# Side-chain swaps in a minibinder against a Streptomyces acyl-carrier protein

The most distinctive residue of the site is the serine of an Asp-Ser-Leu motif, where acyl-carrier proteins normally carry their phosphopantetheine arm. The target was one such protein from Streptomyces, and the binder was a helical minibinder of 91 residues. All structures and outcomes were computed rather than measured, with each effect judged by comparing predicted interfaces.

Target sequence: MEDTAVTTSGPTERVRKVLFSVLGGSVDASAVGPDTDLWESGLDSLLSVSLMVALEDEFDVEFPDEMLTRETFSSVRRISDGIATLVAE

Starting binder sequence: SMELERQKEILMDALRGIKEEARDPDFDVHKLHRKIFKLFVYYRDNGFPRLARLLKYLIKEIAKAATAGDPHLGETIRDLVDEVIEEIKKV

Modelled complex:
Amino acid sequence: MEDTAVTTSGPTERVRKVLFSVLGGSVDASAVGPDTDLWESGLDSLLSVSLMVALEDEFDVEFPDEMLTRETFSSVRRISDGIATLVAE
Amino acid sequence: SMELERQKEILMDALRGIKEEARDPDFDVHKLHRKIFKLFVYYRDNGFPRLARLLKYLIKEIAKAATAGDPHLGETIRDLVDEVIEEIKKV
Repeated sequence: MEDTAVTTSGPTERVRKVLFSVLGGSVDASAVGPDTDLWESGLDSLLSVSLMVALEDEFDVEFPDEMLTRETFSSVRRISDGIATLVAE
Repeated sequence: SMELERQKEILMDALRGIKEEARDPDFDVHKLHRKIFKLFVYYRDNGFPRLARLLKYLIKEIAKAATAGDPHLGETIRDLVDEVIEEIKKV
């Protein structure tokens, strides 16, 4: 019954794998939880778009223009929620 | 439409400046990309969806080239910017 901040929805672990593949050594994986602010962890516009492209390939989706926001890429949880929405469509 | 034409001219001028930045052999691709991303956000949020779509194409292609380690990244960026400027004229 310890479902606290992270409900492990289907895409979260796949999102984490893609994230760390894109960011590489720029971040410490043990320091990144589901709500950790990725922009303060080293994300920038270039890396966020690289991440978006990698996520689109992983999940076979296309992010709509409206989702290309700082908030969408602010955390693993926000990214995972966005992906879950797109996969369900 | 007079506002659209003004915005097209403003955007093409900004992109020409970005093209000149990419001529510097030591240009910072992350800083350059951020400038273009901010332009995308601006035109998306201010009612210029066709301009925003061209900028989305540009930011995606630059990120792909940079991630792939394009050995001629500056030239690739300048060519992409030229392509987008020509498409803006058609909007």

Each mutant was made from the best design so far, and every swap refers to a binder position.

## The serine motif and its flanks

His30Phe/Arg34Lys/Phe37Ala altered binder helix 2. His30 had hydrogen-bonded to target Asp44 and touched Leu46, the Arg34 backbone had bonded to target Ser45, and Phe37 had covered target Ser45 and Val49. The mutant was predicted to bind far worse and was dropped. It could not be placed reliably on the target. Losing both a hydrogen bond and the Phe37 ring may have been responsible.

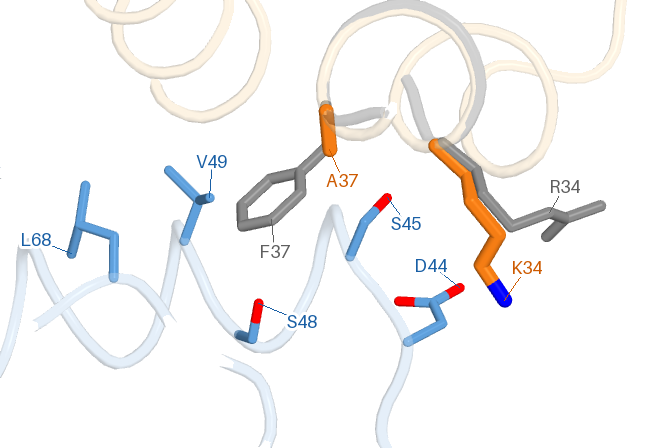
Phe37Ala and Arg34Lys laid onto the earlier pose near target Asp44, Ser45 and Val49, with old side chains gray, new ones orange and target residues blue. Throughout, dashed lines are the polar contacts of just the one model drawn; the discussion ignores those that don't recur across predictions.

In Gly17Ala/Arg53His/Lys56Ser, only Lys56 had made steady contacts: a salt bridge to target Asp65, a hydrogen bond to the Phe63 backbone and packing against Leu68. The swaps made predicted binding weaker. Binder His53 and Ser56 both hydrogen-bonded to target Asp65, but serine was probably too short to replace the other lysine contacts.

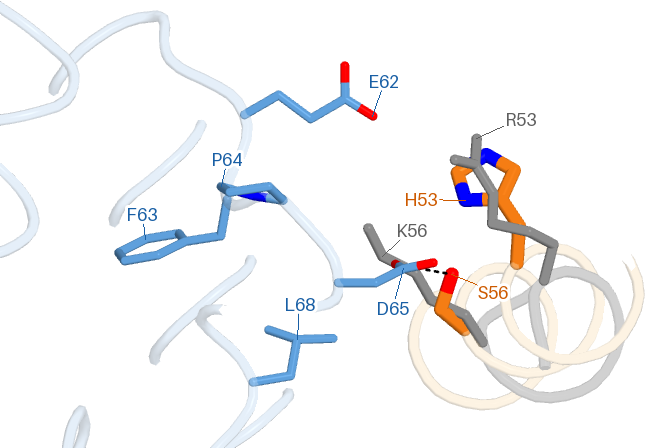
Lys56Ser and Arg53His beside target Phe63, Asp65 and Leu68.

Ala66Val enlarged a helix 3 residue that had rested against target Leu46. Its effect on predicted binding was favorable, and the swap was carried forward. Valine kept the same partner, and its branched side chain probably covered the leucine more fully, outweighing a lost hydrogen bond between binder Thr67 and target Ser50.

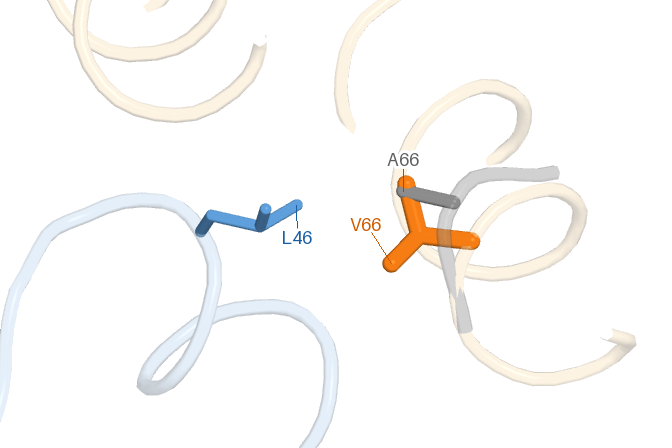
Ala66Val beside target Leu46.

His33Phe/Lys56Gly/Lys60Val involved both contacting helices. His33 had hydrogen-bonded to target Ser45 and the Leu46 backbone while touching Val49. Lys56 had held target Phe63, Asp65 and Leu68, and Lys60 had lain across target Met52 and Val53 and paired with Glu56. The net result was much poorer predicted binding. No dependable pose emerged, plausibly because none of the new side chains could form hydrogen bonds or salt bridges.

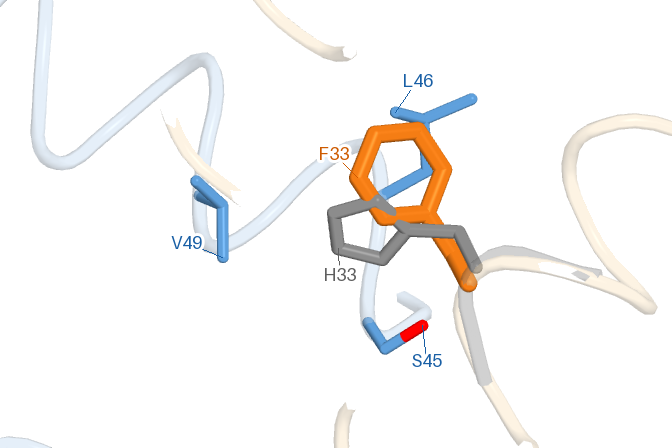
His33Phe laid onto the earlier pose, with target Ser45, Leu46 and Val49.

His33Asn/Arg34Lys/Ile59Pro changed two partners of target Ser45, along with an isoleucine that had touched target Val49. Grafting these swaps onto the best design so far greatly loosened its modelled grip. The binder's position became uncertain. Proline may have distorted helix 3, and asparagine may have lacked the reach of histidine.

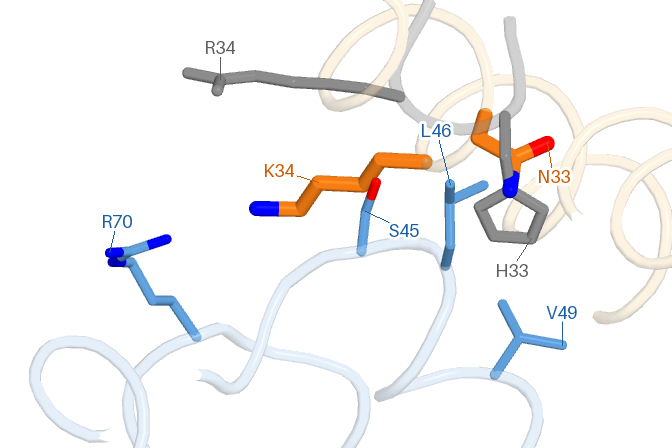
His33Asn and Arg34Lys with target Ser45, Leu46 and Val49.

His30Arg/Lys56Met/Ile59Leu replaced the histidine on target Asp44 and Leu46, the lysine on target Phe63, Asp65 and Leu68, and the isoleucine on target Val49. This mutant was set aside, as it was predicted to bind worse. Arg30 formed a salt bridge with target Asp44, but Met56 offered only packing against target Met52 and Leu68. Leu59 merely grazed target Val49, and binder Val29 left target Leu46. The new charge pair apparently could not offset these losses.

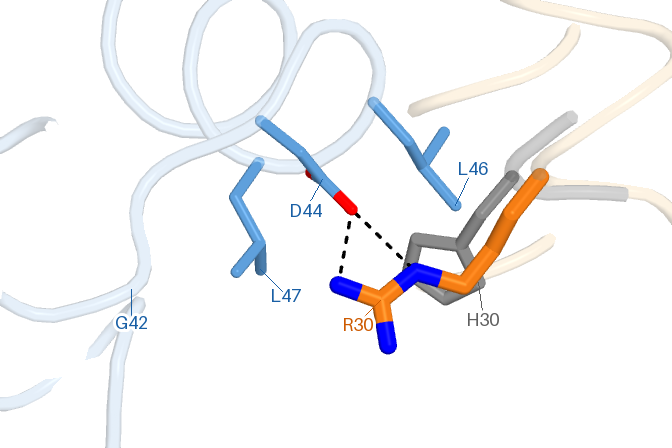
His30Arg near target Asp44 and Leu46.

Of the residues replaced in Asp13Glu/Arg34Asp/Val81Ile, only Arg34 had a steady contact, its backbone hydrogen bond to target Ser45. The swaps made predicted binding stronger, and all three were retained. Asp34 preserved that bond, Glu13 and Ile81 stayed off the interface, and binder Ala63 gained contact with target Ser50. These small changes did not clearly explain the gain or single out a swap.

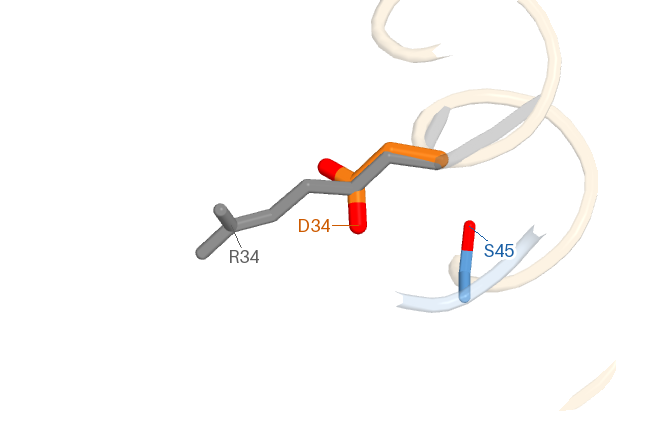
Arg34Asp beside target Ser45.

## The acidic patch and the central target helix

Arg44His shortened a binder side chain that had lain against target Asp65 and hydrogen-bonded to the backbones of Asp65 and Leu68. The effect on computed binding was detrimental. His44 touched target Asp65 and Glu66 but made neither bond, suggesting that the reach and hydrogen-bond donors of arginine mattered in this setting.

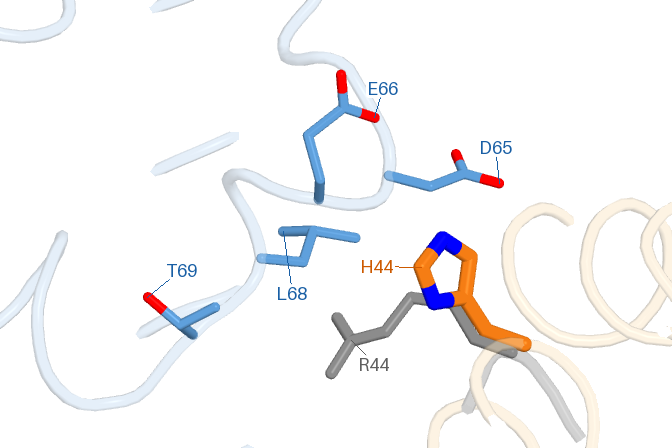
Arg44His near target Asp65, Glu66 and Leu68.

Ala63Phe placed an aromatic ring where a methyl group had met target Val49 and Ser50. The outcome was far poorer predicted binding. The complex had no reliable arrangement, most likely because the helices lay too close here to admit the ring.

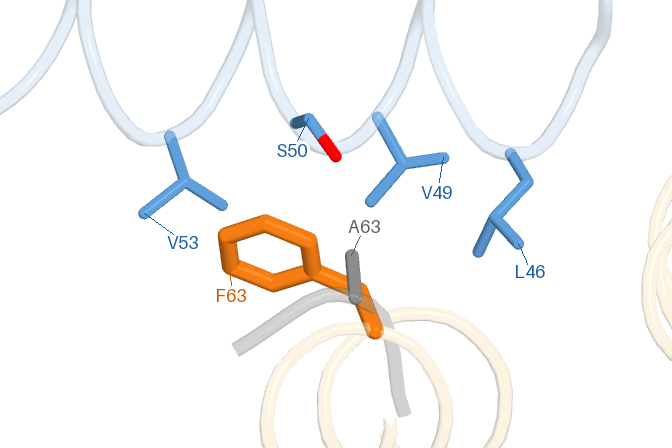
Ala63Phe with target Leu46, Val49, Ser50 and Val53.

Phe40Tyr/Arg44Pro/Lys56Leu changed three residues that had each contacted target Asp65 and Leu68. Adding these swaps sharply loosened the predicted grip. Tyr40 only brushed its partners, Pro44 had no steady contact, and Leu56 retained just target Leu68, although binder His30 gained packing against target Asp44. The loss of polar bonds around the acidic patch was a likely cause, perhaps compounded by proline straining helix 2.

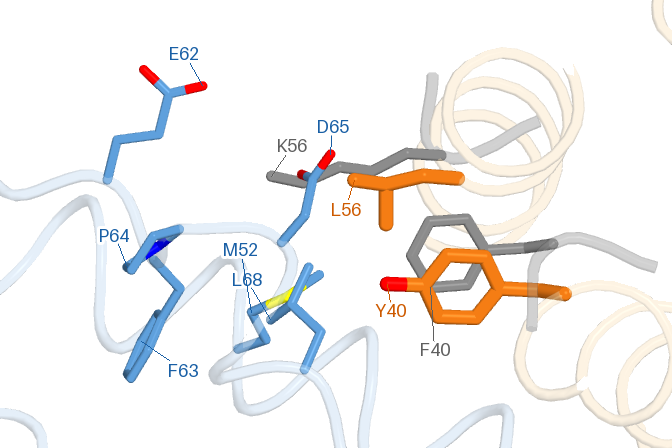
Lys56Leu and Phe40Tyr near target Phe63, Asp65 and Leu68.

Val29Met/His30Tyr/Arg44Phe spanned the site. Val29 and His30 had touched target Leu46, His30 had bonded to target Asp44, and Arg44 had bonded to the target backbone at Asp65 and Leu68. The mutant was predicted to bind much worse and was discarded. Met29 scarcely reached target Leu46, while Tyr30 and Phe44 packed without hydrogen bonds. The unchanged binder His33 also lost its bonds to target Ser45 and Leu46, suggesting that bulkier neighbors had displaced it.

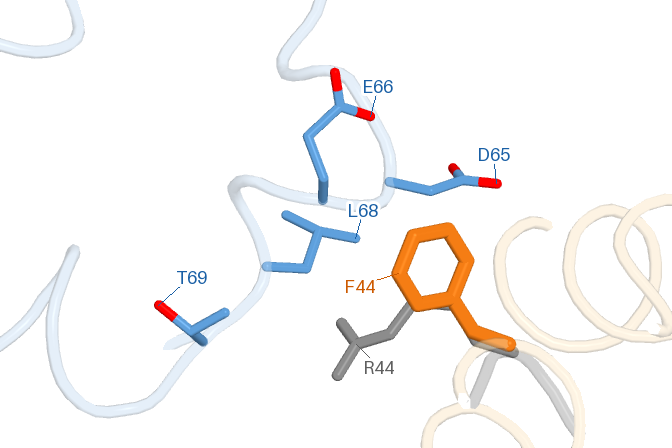
Arg44Phe near target Asp65, Glu66 and Leu68.

Ala63Val modestly enlarged the residue facing target Val49 and Ser50. It made modelled binding weaker. Valine kept both contacts, but binder Lys64 separated from target Val53. Together with the phenylalanine result, this suggested that added bulk wedged the helices apart.

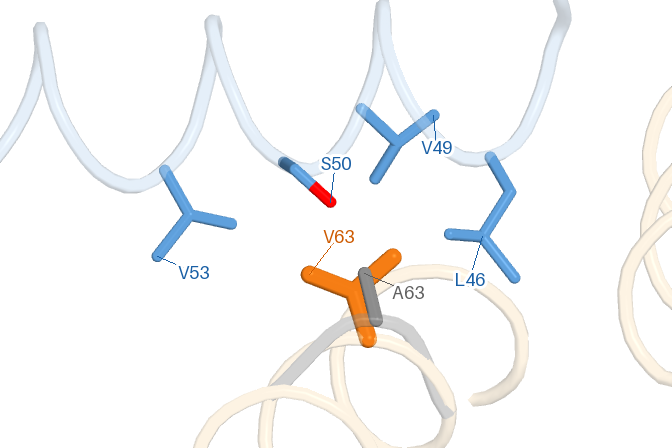
Ala63Val facing target Val49, Ser50 and Val53.

Asp34Gln removed the charge from a residue whose backbone had bonded to target Ser45. The predicted effect was about neutral, and aspartate stayed. Glutamine made the same bond, which requires no particular side chain, so a negative charge here appeared unnecessary.

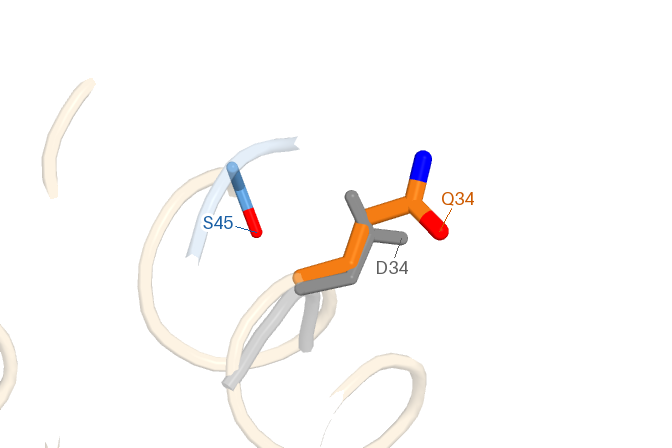
Asp34Gln beside target Ser45.

In Gly17Pro/Arg53His/Thr67Ala, the glycine and arginine had lacked steady target contacts, and Thr67 had only skimmed target Ser50. On balance, predicted binding was essentially unaffected, and the swaps were not kept. His53 hydrogen-bonded to target Asp65, while Ala67 made no lasting contact. Either these changes were all minor or they cancelled out.

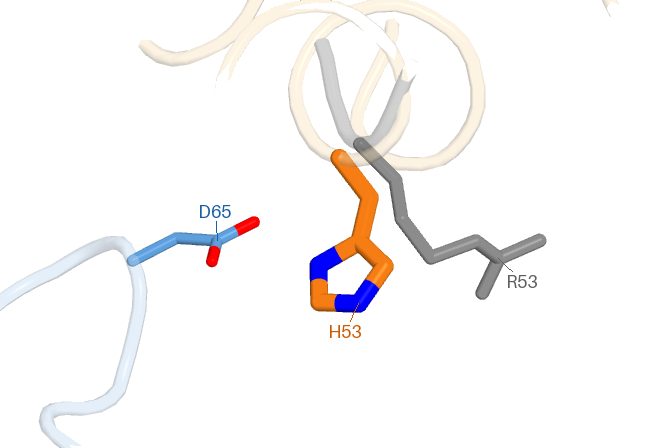
Arg53His beside target Asp65.

Arg44Tyr/Ala63Val/Val66Asp replaced the arginine bonded to target Asp65 and Leu68, the alanine on target Val49 and Ser50, and the valine on target Leu46. Grafting them in greatly loosened the computed grip. Tyr44 lay against target Asp65 and Glu66, and Val63 additionally reached target Leu46. Asp66 hardly met that leucine, and binder Val29 lost it. A charge beside a hydrophobic side chain probably added to the cost already seen for Val63.

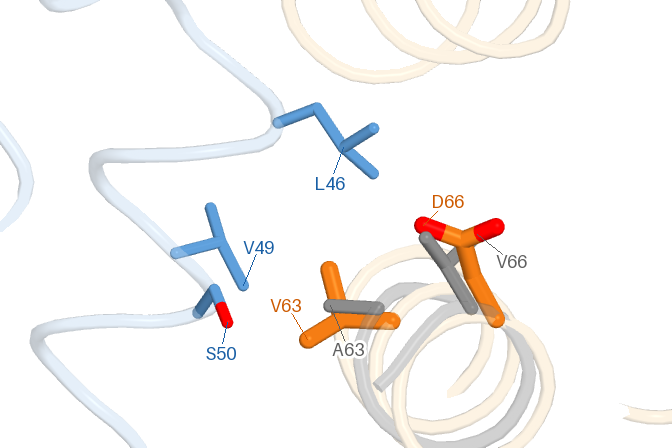
Ala63Val and Val66Asp near target Leu46, Val49 and Ser50.

Asp34Tyr/Phe37Tyr/Arg44Lys ran along helix 2, where Asp34 had bonded to target Ser45, Phe37 had covered target Ser45 and Val49, and Arg44 had held target Asp65 and Leu68. The mutant was predicted to bind worse and was dropped. Both tyrosines touched target Ser45, and binder Lys60 gained target Val49. Lys44 still met target Asp65 but formed no backbone bonds, so positive charge alone may not have substituted for arginine.

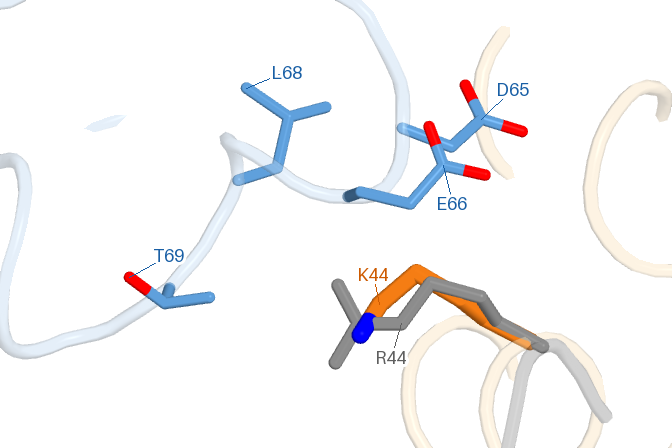
Arg44Lys near target Asp65, Glu66 and Leu68.

Arg44Tyr/Arg53His/Ile59Leu replaced the arginine bonded to target Asp65 and Leu68, a second arginine with no steady partner, and the isoleucine on target Val49. The swaps made predicted binding stronger and were kept. Tyr44 rested on target Asp65 and Glu66, His53 both touched and hydrogen-bonded to target Asp65, and Leu59 maintained contact with target Val49. Binder Phe37 exchanged target Val49 for Leu68, while binder Lys56 and Lys60 gained packing against target Asp65 and Val49, respectively.

Each swap had appeared earlier in a mutant that brought no gain. Together they may have enclosed target Asp65 well enough to offset the lost arginine bonds, but none was tested alone.

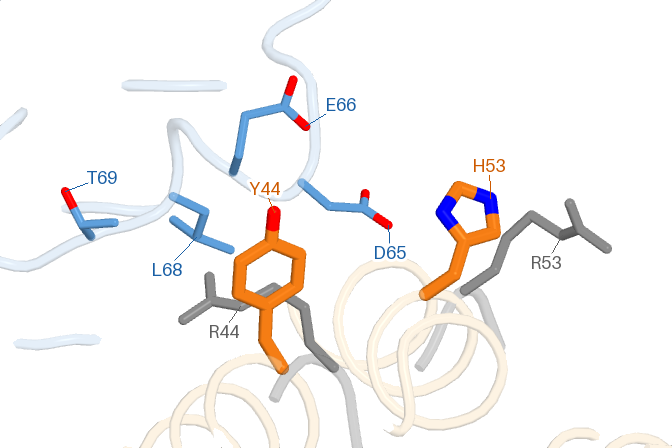
Arg44Tyr and Arg53His near target Asp65, Glu66 and Leu68.

## The whole interface

This last mutant was the best design overall and was predicted to bind far better than the start. It carried Asp13Glu/Arg34Asp/Arg44Tyr/Arg53His/Ile59Leu/Ala66Val/Val81Ile.

Final binder sequence: SMELERQKEILMEALRGIKEEARDPDFDVHKLHDKIFKLFVYYYDNGFPRLAHLLKYLLKEIAKAVTAGDPHLGETIRDLIDEVIEEIKKV

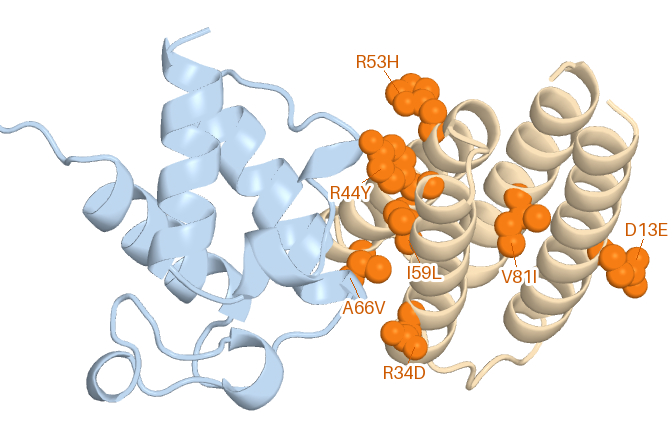
The final complex, with the target pale blue, the binder pale orange and side chains that differ from the start as orange spheres.

At the serine motif, the predictions favored compact hydrogen-bonding rings: binder His30 for target Asp44 and binder His33 for target Ser45, with binder Phe37 alongside. Target Leu46 was best served by modest hydrophobic partners, binder Val29 and Val66, and Ala66Val was the only gain traced to a single swap. Along the central target helix, the favored design kept a small alanine at binder position 63, an aliphatic residue at 59 and a lysine at 60 to pair with target Glu56.

Around target Asp65, the predictions favored binder Lys56 for its salt bridge and backbone bond, surrounded by the rings of binder Phe40, Tyr44 and His53. Arginine was preferred at binder position 44 except when tyrosine arrived with His53 and Leu59. The predictions argued against bulk at binder position 63 and, less certainly because the swaps came in groups, against replacing His30, His33 or Lys56, placing a charge at 66, or putting proline in either contacting helix.